User: The target is a TfoX N-terminal domain-containing protein from Actinomycetes.

Target sequence: MKAHNPHELLARLNEIAAGLPFEVTTRPMMGGFIGYADGKVFVSISSGGLGVKLLPADQERALARPGATRMRHSADQPYSKTYITLSDKDIADDDVLTEWLLLAAKTAPAPKPRKKS

Starting nanobody, numbered sequentially along the chain: QVQLQESGGGLVQAGGSLRLSCAASGRTLSGAPMGWFRQAPGKEREFVAAVRRISGAAYYADSVKGRFTISRDNAKNTVFLQMNSLKPEDTAVYYCAGGLSPYDLTPPEDYAYWGKGTQVTVSS

Predicted starting complex, target first:
């Protein structure tokens, strides 16, 4: 498995994010970053790559693409149930990466108003 | 909350031209691939053309290559279909569609949002 520089992946995400129709924010974490679309988690970055959080049916179609794998932080950690690591080819293609980010961002419903108790 | 509205359909003689427009509302479609499909009476909905947002790469069904041109104006969130050298076989309801998927652009099931359609009738 090819190792990645998480800061290079973050820079790539931020490059695409400038043109997206939602606000992308990120938080550092051990070994990488977590990305949010309008406050909802949608991407994960580590030395293992850039992963997008998808619904199950979309995960199945994503895994059919060459080079896509379920995300794992390290060899001794379980595979993610929801994150799919994108191939280097898909990350490099502006249209394809944008389309993956849009799909990941659209999996959650609109935020609900906070209930008063 | 994505809405697509087609316009520009009508009746035209064979060999003529029409330009379809599809206006989209909603934040998400400004980044999405957009496409046109058509459905003639008694037939399944078929792919006509699609265009990607950033590269502007365009894809066409073989039956329309060289005659139809798809384009988009991302600032106005609008996609166009210029239809030249129209044939009676092009008679159909034309639907605008918006995708959210990095998959193949030709299957209609890969598009999440659809307009209500506009009729194009080509007389001989």
């Amino acid at each position: 498995m090819k190792a990645h520089n998480p800061h290079e992946l973050l820079a790539r995400l931020n490059e695409i994010a400038a043109g997206l129709p939602f606000e992308v924010t990120t938080r550092p974490m051990m070994g990488g970053f977590i990305g949010y679309a309008d406050g909802k988690v949608f991407v994960s970055i580590s030395s293992g790559g850039l992963g997008v959080k998808l619904l199950p049916a979309d995960q199945e179609r994503a895994l059919a693409r060459p080079g896509a794998t379920r995300m794992r932080h390290s060899a001794d950690q379980p595979y993610s149930k929801t994150y799919i690591t994108l191939s280097d080819k898909d990350i490099a293609d502006d249209d394809v990466l944008t389309e993956w980010l849009l799909l990941a961002a659209k999996t959650a419903p609109a935020p609900k108003p906070r209930k008063k108790s | 909350q994505v809405q697509l509205q087609e316009s520009g359909g009508g009746l035209v003689q064979a060999g003529g031209s029409l330009r379809l427009s599809c206006a989209a509302s909603g934040r998400t479609l400004s980044g999405a691939p957009m496409g046109w499909f058509r459905q003639a009476p008694g037939k399944e909905r078929e792919f006509v053309a699609a265009v990607r947002r950033i590269s502007g790469a365009a894809y066409y069904a073989d039956s329309v290559k060289g005659r139809f041109t798809i384009s988009r104006d991302n600032a106005k969130n609008t996609v166009f279909l210029q239809m030249n050298s129209l044939k009676p076989e092009d008679t159909a309801v034309y639907y605008c569609a918006g995708g959210l998927s990095p998959y193949d652009l030709t299957p209609p099931e890969d598009y999440a949002y659809w307009g209500k359609g506009t009729q194009v009738t080509v007389s001989s």

Advisor: The structures and changes in binding described here are all predictions, not measurements.

User: What happens when binder Tyr103, in CDR3, changes to Phe?

Advisor: The design is predicted to bind better and becomes the baseline. The starting nanobody cannot be placed reliably on the target, whereas Phe103 settles against target Arg61, Ala62, Arg65, Trp100 and Leu103. Dropping the hydroxyl plausibly suits this patch of nonpolar groups and arginine stems.

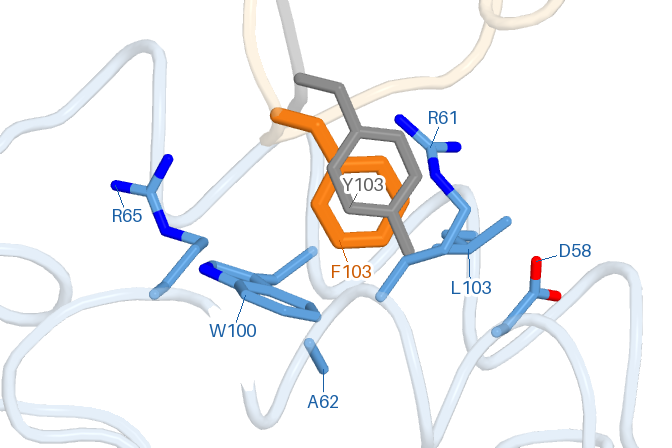
Tyr103 to Phe, with the old side chain gray, the new one orange, and target residues including Arg61, Trp100 and Leu103 blue. Only one of the repeated predictions is pictured each time, with dashes for its possible hydrogen bonds; the description keeps to bonds found in a majority of the models.

User: How about Arg52 to Lys, in CDR2?

Advisor: This is predicted to bind far worse, so Arg stays. Arg52 rests against target Asp95 and forms a salt bridge with Glu99; with Lys, the nanobody's placement becomes uncertain. Both are positive, so charge alone cannot explain the drop.

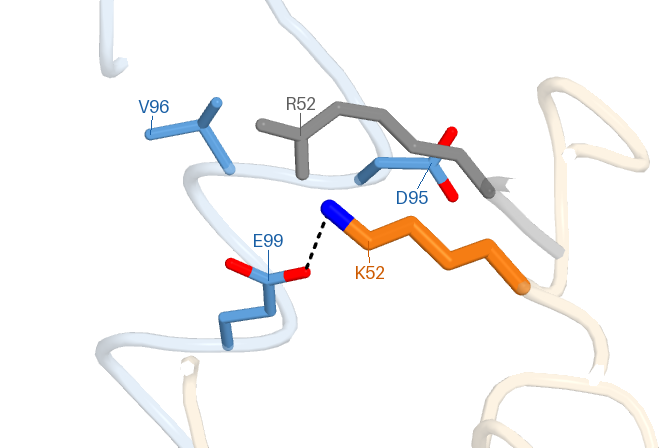
Arg52 to Lys beside target Asp95, Val96 and Glu99.

User: And Leu100 to Trp, in CDR3?

Advisor: The calculation disfavors it, and the baseline stands. Leu100 lies against target Leu102 and Lys106. Trp keeps both, reaches Leu103 and hydrogen-bonds to the Leu102 backbone, but binder Arg53 loses its backbone hydrogen bond to target Asp95. Fitting the bulky ring may disturb CDR2.

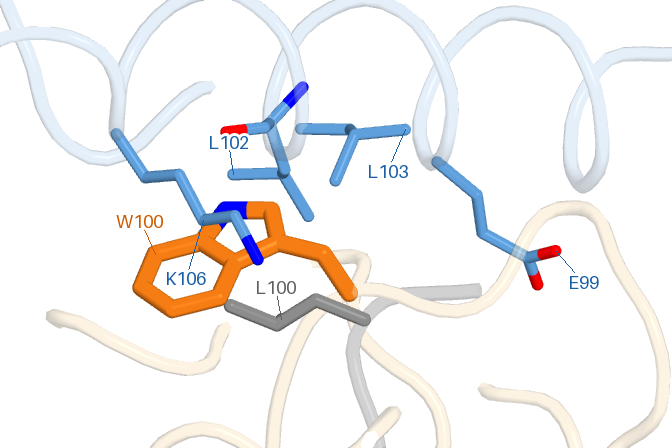
Leu100 to Trp with target Glu99, Leu102, Leu103 and Lys106.

User: What does Tyr113 to Arg do in CDR3?

Advisor: It is predicted to destabilize the complex severely and is dropped. Tyr113 has no consistent target contact in this baseline, yet Arg leaves the binding arrangement unresolved. The contacts do not explain this; perhaps the ring supports the loop's shape.

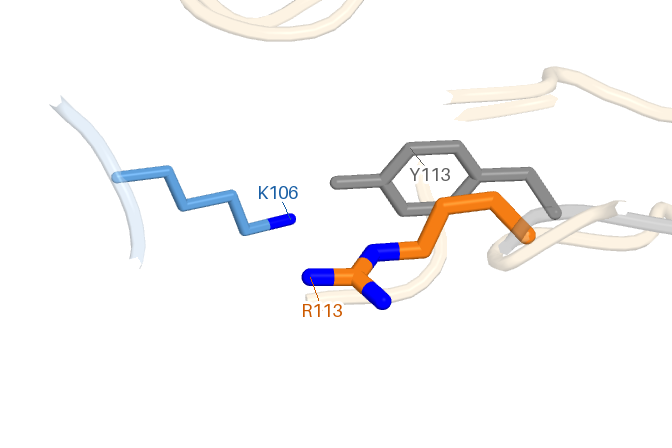
Tyr113 to Arg, shown with target Lys106.

User: What about Arg53 to Tyr, in CDR2?

Advisor: Tyr is superior by the score and joins the baseline. Either residue hydrogen-bonds through its backbone to target Asp95, so no new contact accounts for the gain. Evidently this position does not need a positive charge, despite the nearby acid.

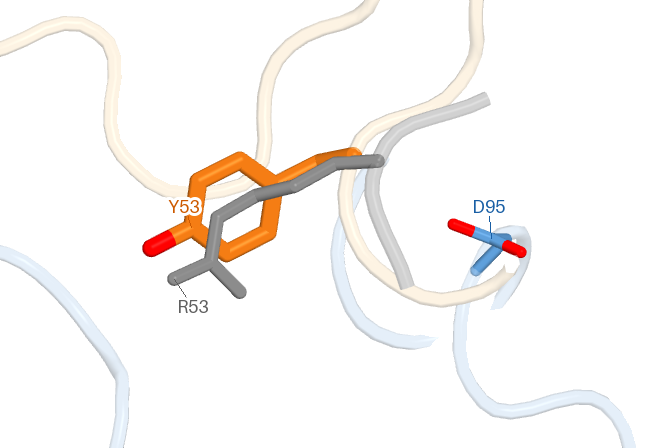
Arg53 to Tyr next to target Asp95.

User: How does Thr28 to Ile, in CDR1, fare?

Advisor: Predicted binding is about the same, so Thr remains. Thr28 grazes target Pro21, and the more hydrophobic Ile only brushes Pro21 and Leu102. Binder Arg27 gains packing and a hydrogen bond with Pro21, while binder Tyr53 loses its bond to Asp95. These shifts may cancel.

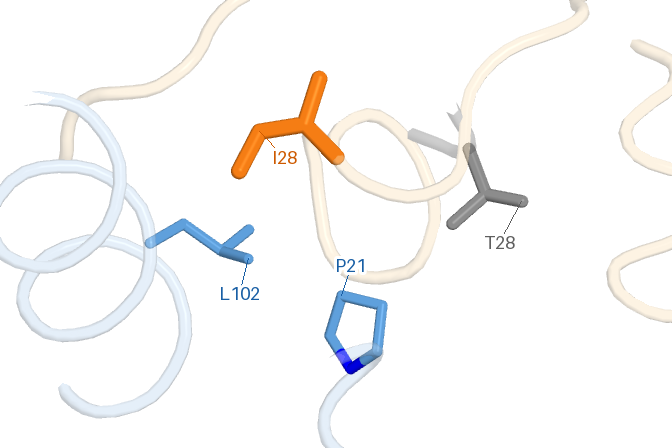
Thr28 to Ile near target Pro21 and Leu102, with the old binder overlaid on the new pose.

User: What comes of Ile54 to Tyr, in CDR2?

Advisor: This substitution is predicted to boost binding and is carried forward. Tyr keeps Ile's packing against target Asp94 and Asp95 and its backbone hydrogen bond to Asp95, and it also reaches Thr98. The broad ring may cover this helix more fully. Binder Arg27 also gains a hydrogen bond to the backbone of target Pro21.

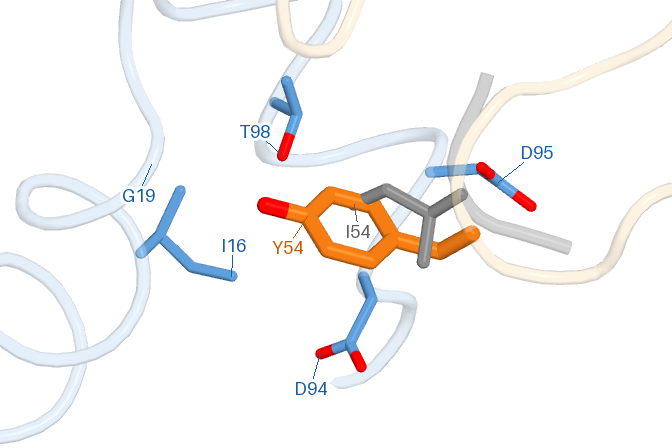
Ile54 to Tyr with target residues including Asp94, Asp95 and Thr98.

User: And Gly31 to Leu, in CDR1?

Advisor: The calculation is essentially indifferent, and Gly stays. Gly31 skims target Thr98 and its neighbors Glu99 and Leu102, while Leu sits against Gly19, Leu20 and Thr98. Binder Arg52 gains packing with Glu99, but binder Arg27 loses its bond to Pro21, possibly offsetting the added contact.

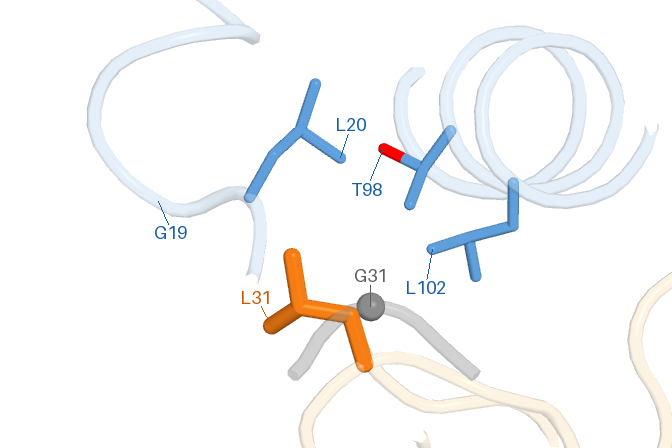
Gly31 to Leu among target Gly19, Leu20, Thr98 and Leu102.

User: What about Arg27 to Lys, in the same loop?

Advisor: It is predicted to bind about equally well, leaving the baseline unchanged. Arg's hydrogen bond to the backbone of target Pro21 gives way to a glancing contact between Lys and target Asp38. That bond therefore seems to contribute little.

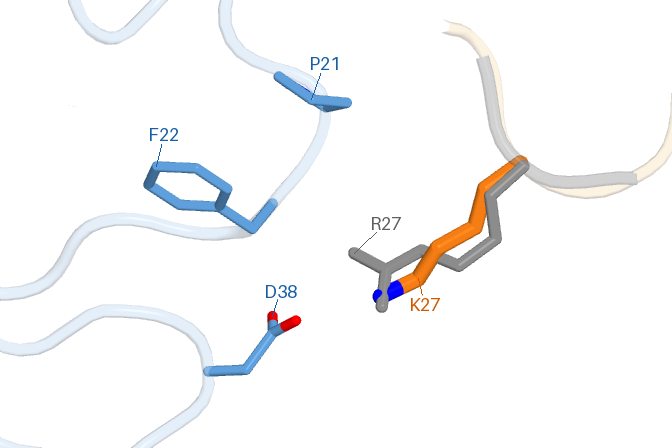
Arg27 to Lys with target Pro21, Phe22 and Asp38.

User: How does the round with Ser55 to His, in CDR2, go?

Advisor: His is predicted to diminish binding sharply, so Ser is retained. Ser55 hydrogen-bonds to target Asp95 through both backbone and side chain, whereas His keeps only the backbone bond. The small hydroxyl probably meets the carboxylate at a distance and angle the larger ring cannot match.

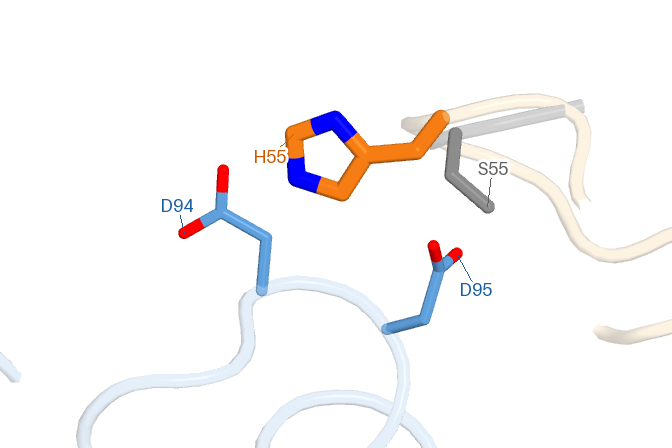
Ser55 to His beside target Asp94 and Asp95.

User: And Ser101 to Gly, in CDR3?

Advisor: Gly is predicted to stabilize the complex and enters the baseline. Ser only lightly contacts target Glu99 and Leu103, while Gly forms a hydrogen bond with Glu99, backbone to backbone. A similar bond between binder Leu100 and target Leu103 disappears. Removing the side chain may let the loop fit the helix more comfortably.

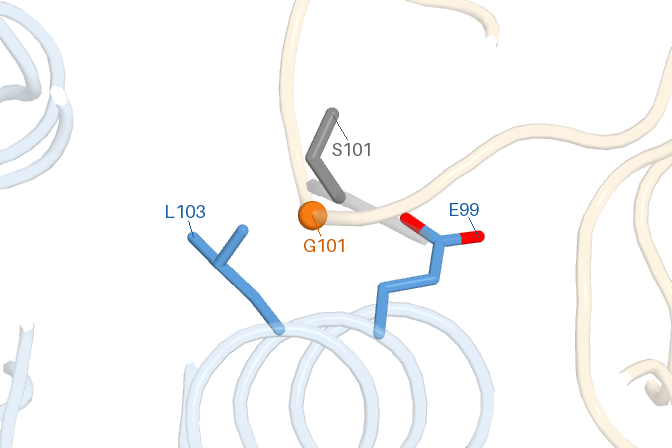
Ser101 to Gly near target Glu99 and Leu103.

User: What does Tyr54 to Val do in CDR2?

Advisor: Val is inferior by the score, so Tyr stays. Val still contacts target Asp94, Asp95 and Thr98 and keeps its backbone bond. However, binder Ser30, Tyr53 and Gly101 lose their hydrogen bonds to target Gly19, Asp95 and Glu99, respectively. Since Ile also trails Tyr, a ring may seat the nanobody better than a beta-branched side chain.

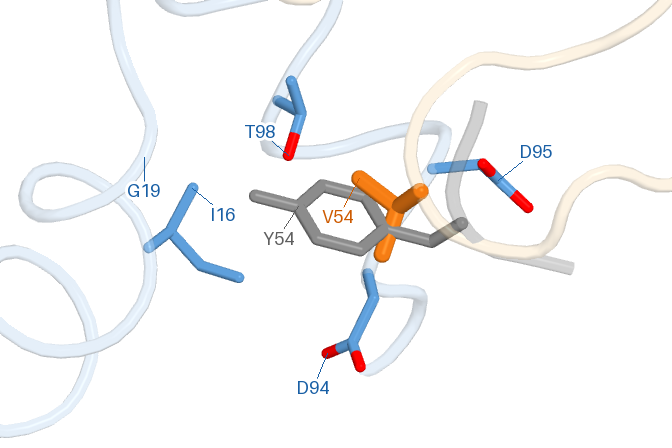
Tyr54 to Val with target residues including Gly19, Asp95 and Thr98.

User: What happens with Arg52 to Lys on the current baseline?

Advisor: This time predicted binding hardly changes, and Arg is kept. Lys preserves the contact with target Asp95 and the salt bridge to Glu99, adding packing there, while binder Ser30 loses its bond to target Gly19. The substitutions adopted since the earlier attempt may make the interface more tolerant.

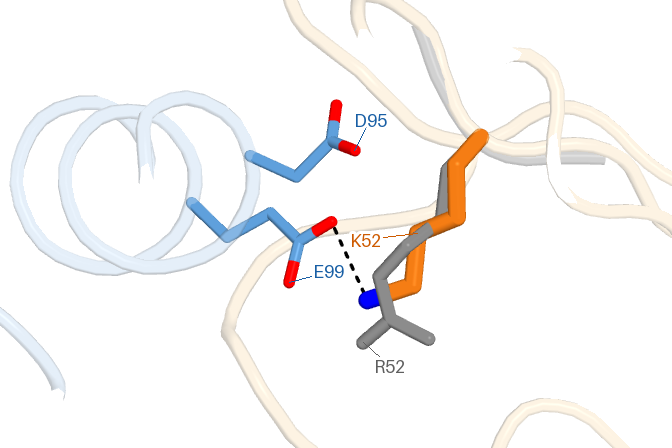
Arg52 to Lys alongside target Asp95 and Glu99.

User: How about Gly31 to Ala, in CDR1?

Advisor: Ala is predicted to bind worse and is set aside. Like Gly, it merely grazes target Thr98 and Leu102, adding faint contacts with Gly19 and Pro21. Binder Ser30 loses its bond to Gly19 and its packing against Pro21, and binder Gly101 loses its bond to Glu99. Size alone is no explanation, because the larger Leu is tolerated on an earlier baseline.

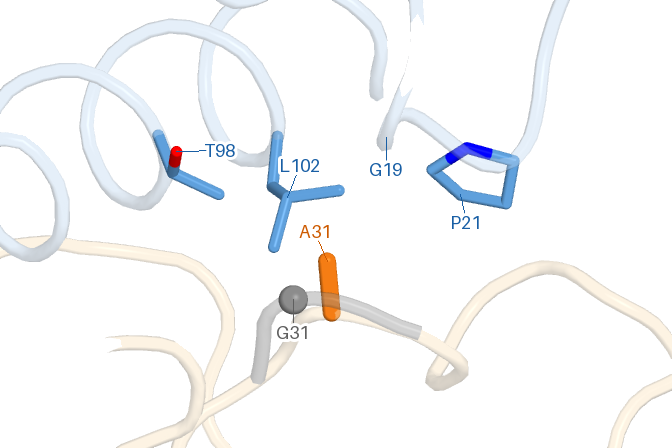
Gly31 to Ala among target Gly19, Pro21, Thr98 and Leu102.

User: And Pro102 to Arg, in CDR3?

Advisor: This is disfavored by the calculation, so Pro remains. Pro102 nestles against target Arg65, Glu99 and Trp100, with a backbone hydrogen bond to Arg65. Arg instead lies against target Arg61 and Leu103 and forms a salt bridge with Asp58, but its charge approaches the positive Arg61 and Lys106. In the binder, Asp104 gains a salt bridge to Arg61 and Phe103 gains contact with Arg65, while Gly101 loses its bond to Glu99. Repulsion and the loss of proline's rigidity may outweigh the gains.

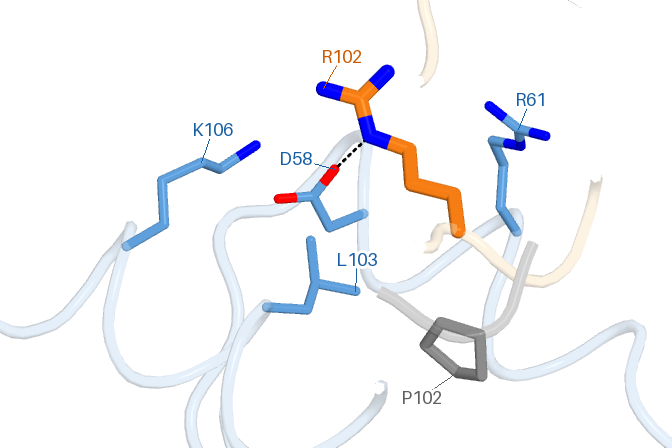
Pro102 to Arg near target Asp58, Arg61, Leu103 and Lys106, with the old binder overlaid on the new pose.

User: Which design is best overall?

Advisor: It combines Tyr103 to Phe, Arg53 to Tyr, Ile54 to Tyr and Ser101 to Gly. It is predicted to bind far better than the start, with moderate confidence in the modelled interface.

Final sequence: QVQLQESGGGLVQAGGSLRLSCAASGRTLSGAPMGWFRQAPGKEREFVAAVRYYSGAAYYADSVKGRFTISRDNAKNTVFLQMNSLKPEDTAVYYCAGGLGPFDLTPPEDYAYWGKGTQVTVSS

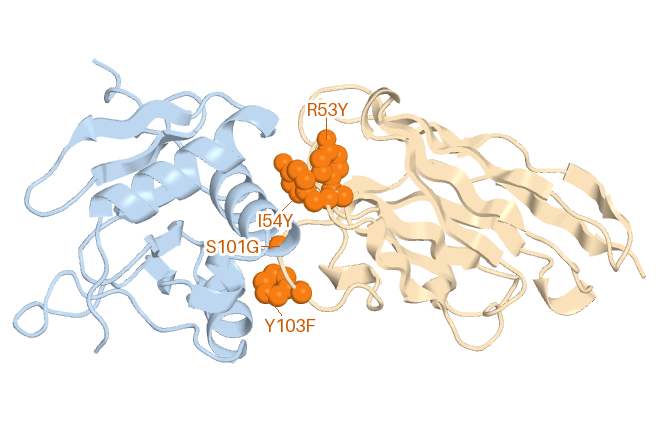
The final complex, with the target pale blue, the binder pale orange and side chains that differ from the start as orange spheres.

User: What does this target want from a binder?

Advisor: The predictions favor a grip centered on the target helix running from Asp94 to Lys106. At its acidic end, binder positions 53 to 55 offer backbone hydrogen bonds to Asp95, with Tyr preferred at 53 and 54 and a small hydroxyl at 55. A positive side chain at 52, most dependably Arg, pairs with target Glu99.

In CDR3, they favor Leu100 against target Leu102 and Lys106, Gly101 and Pro102 for a close backbone fit, and nonpolar Phe103 against target Arg61 and Leu103. Binder Asp110 pairs with Arg61, and Tyr113 rests on Lys106. In CDR1, Ser30 bonds to target Gly19 and Pro33 meets Glu99.

The calculations argue against Ala at 31, beta-branched residues at 54, His at 55, Trp at 100, and Arg at 102 or 113. Extra contacts at one position often bring no predicted benefit when hydrogen bonds elsewhere are lost.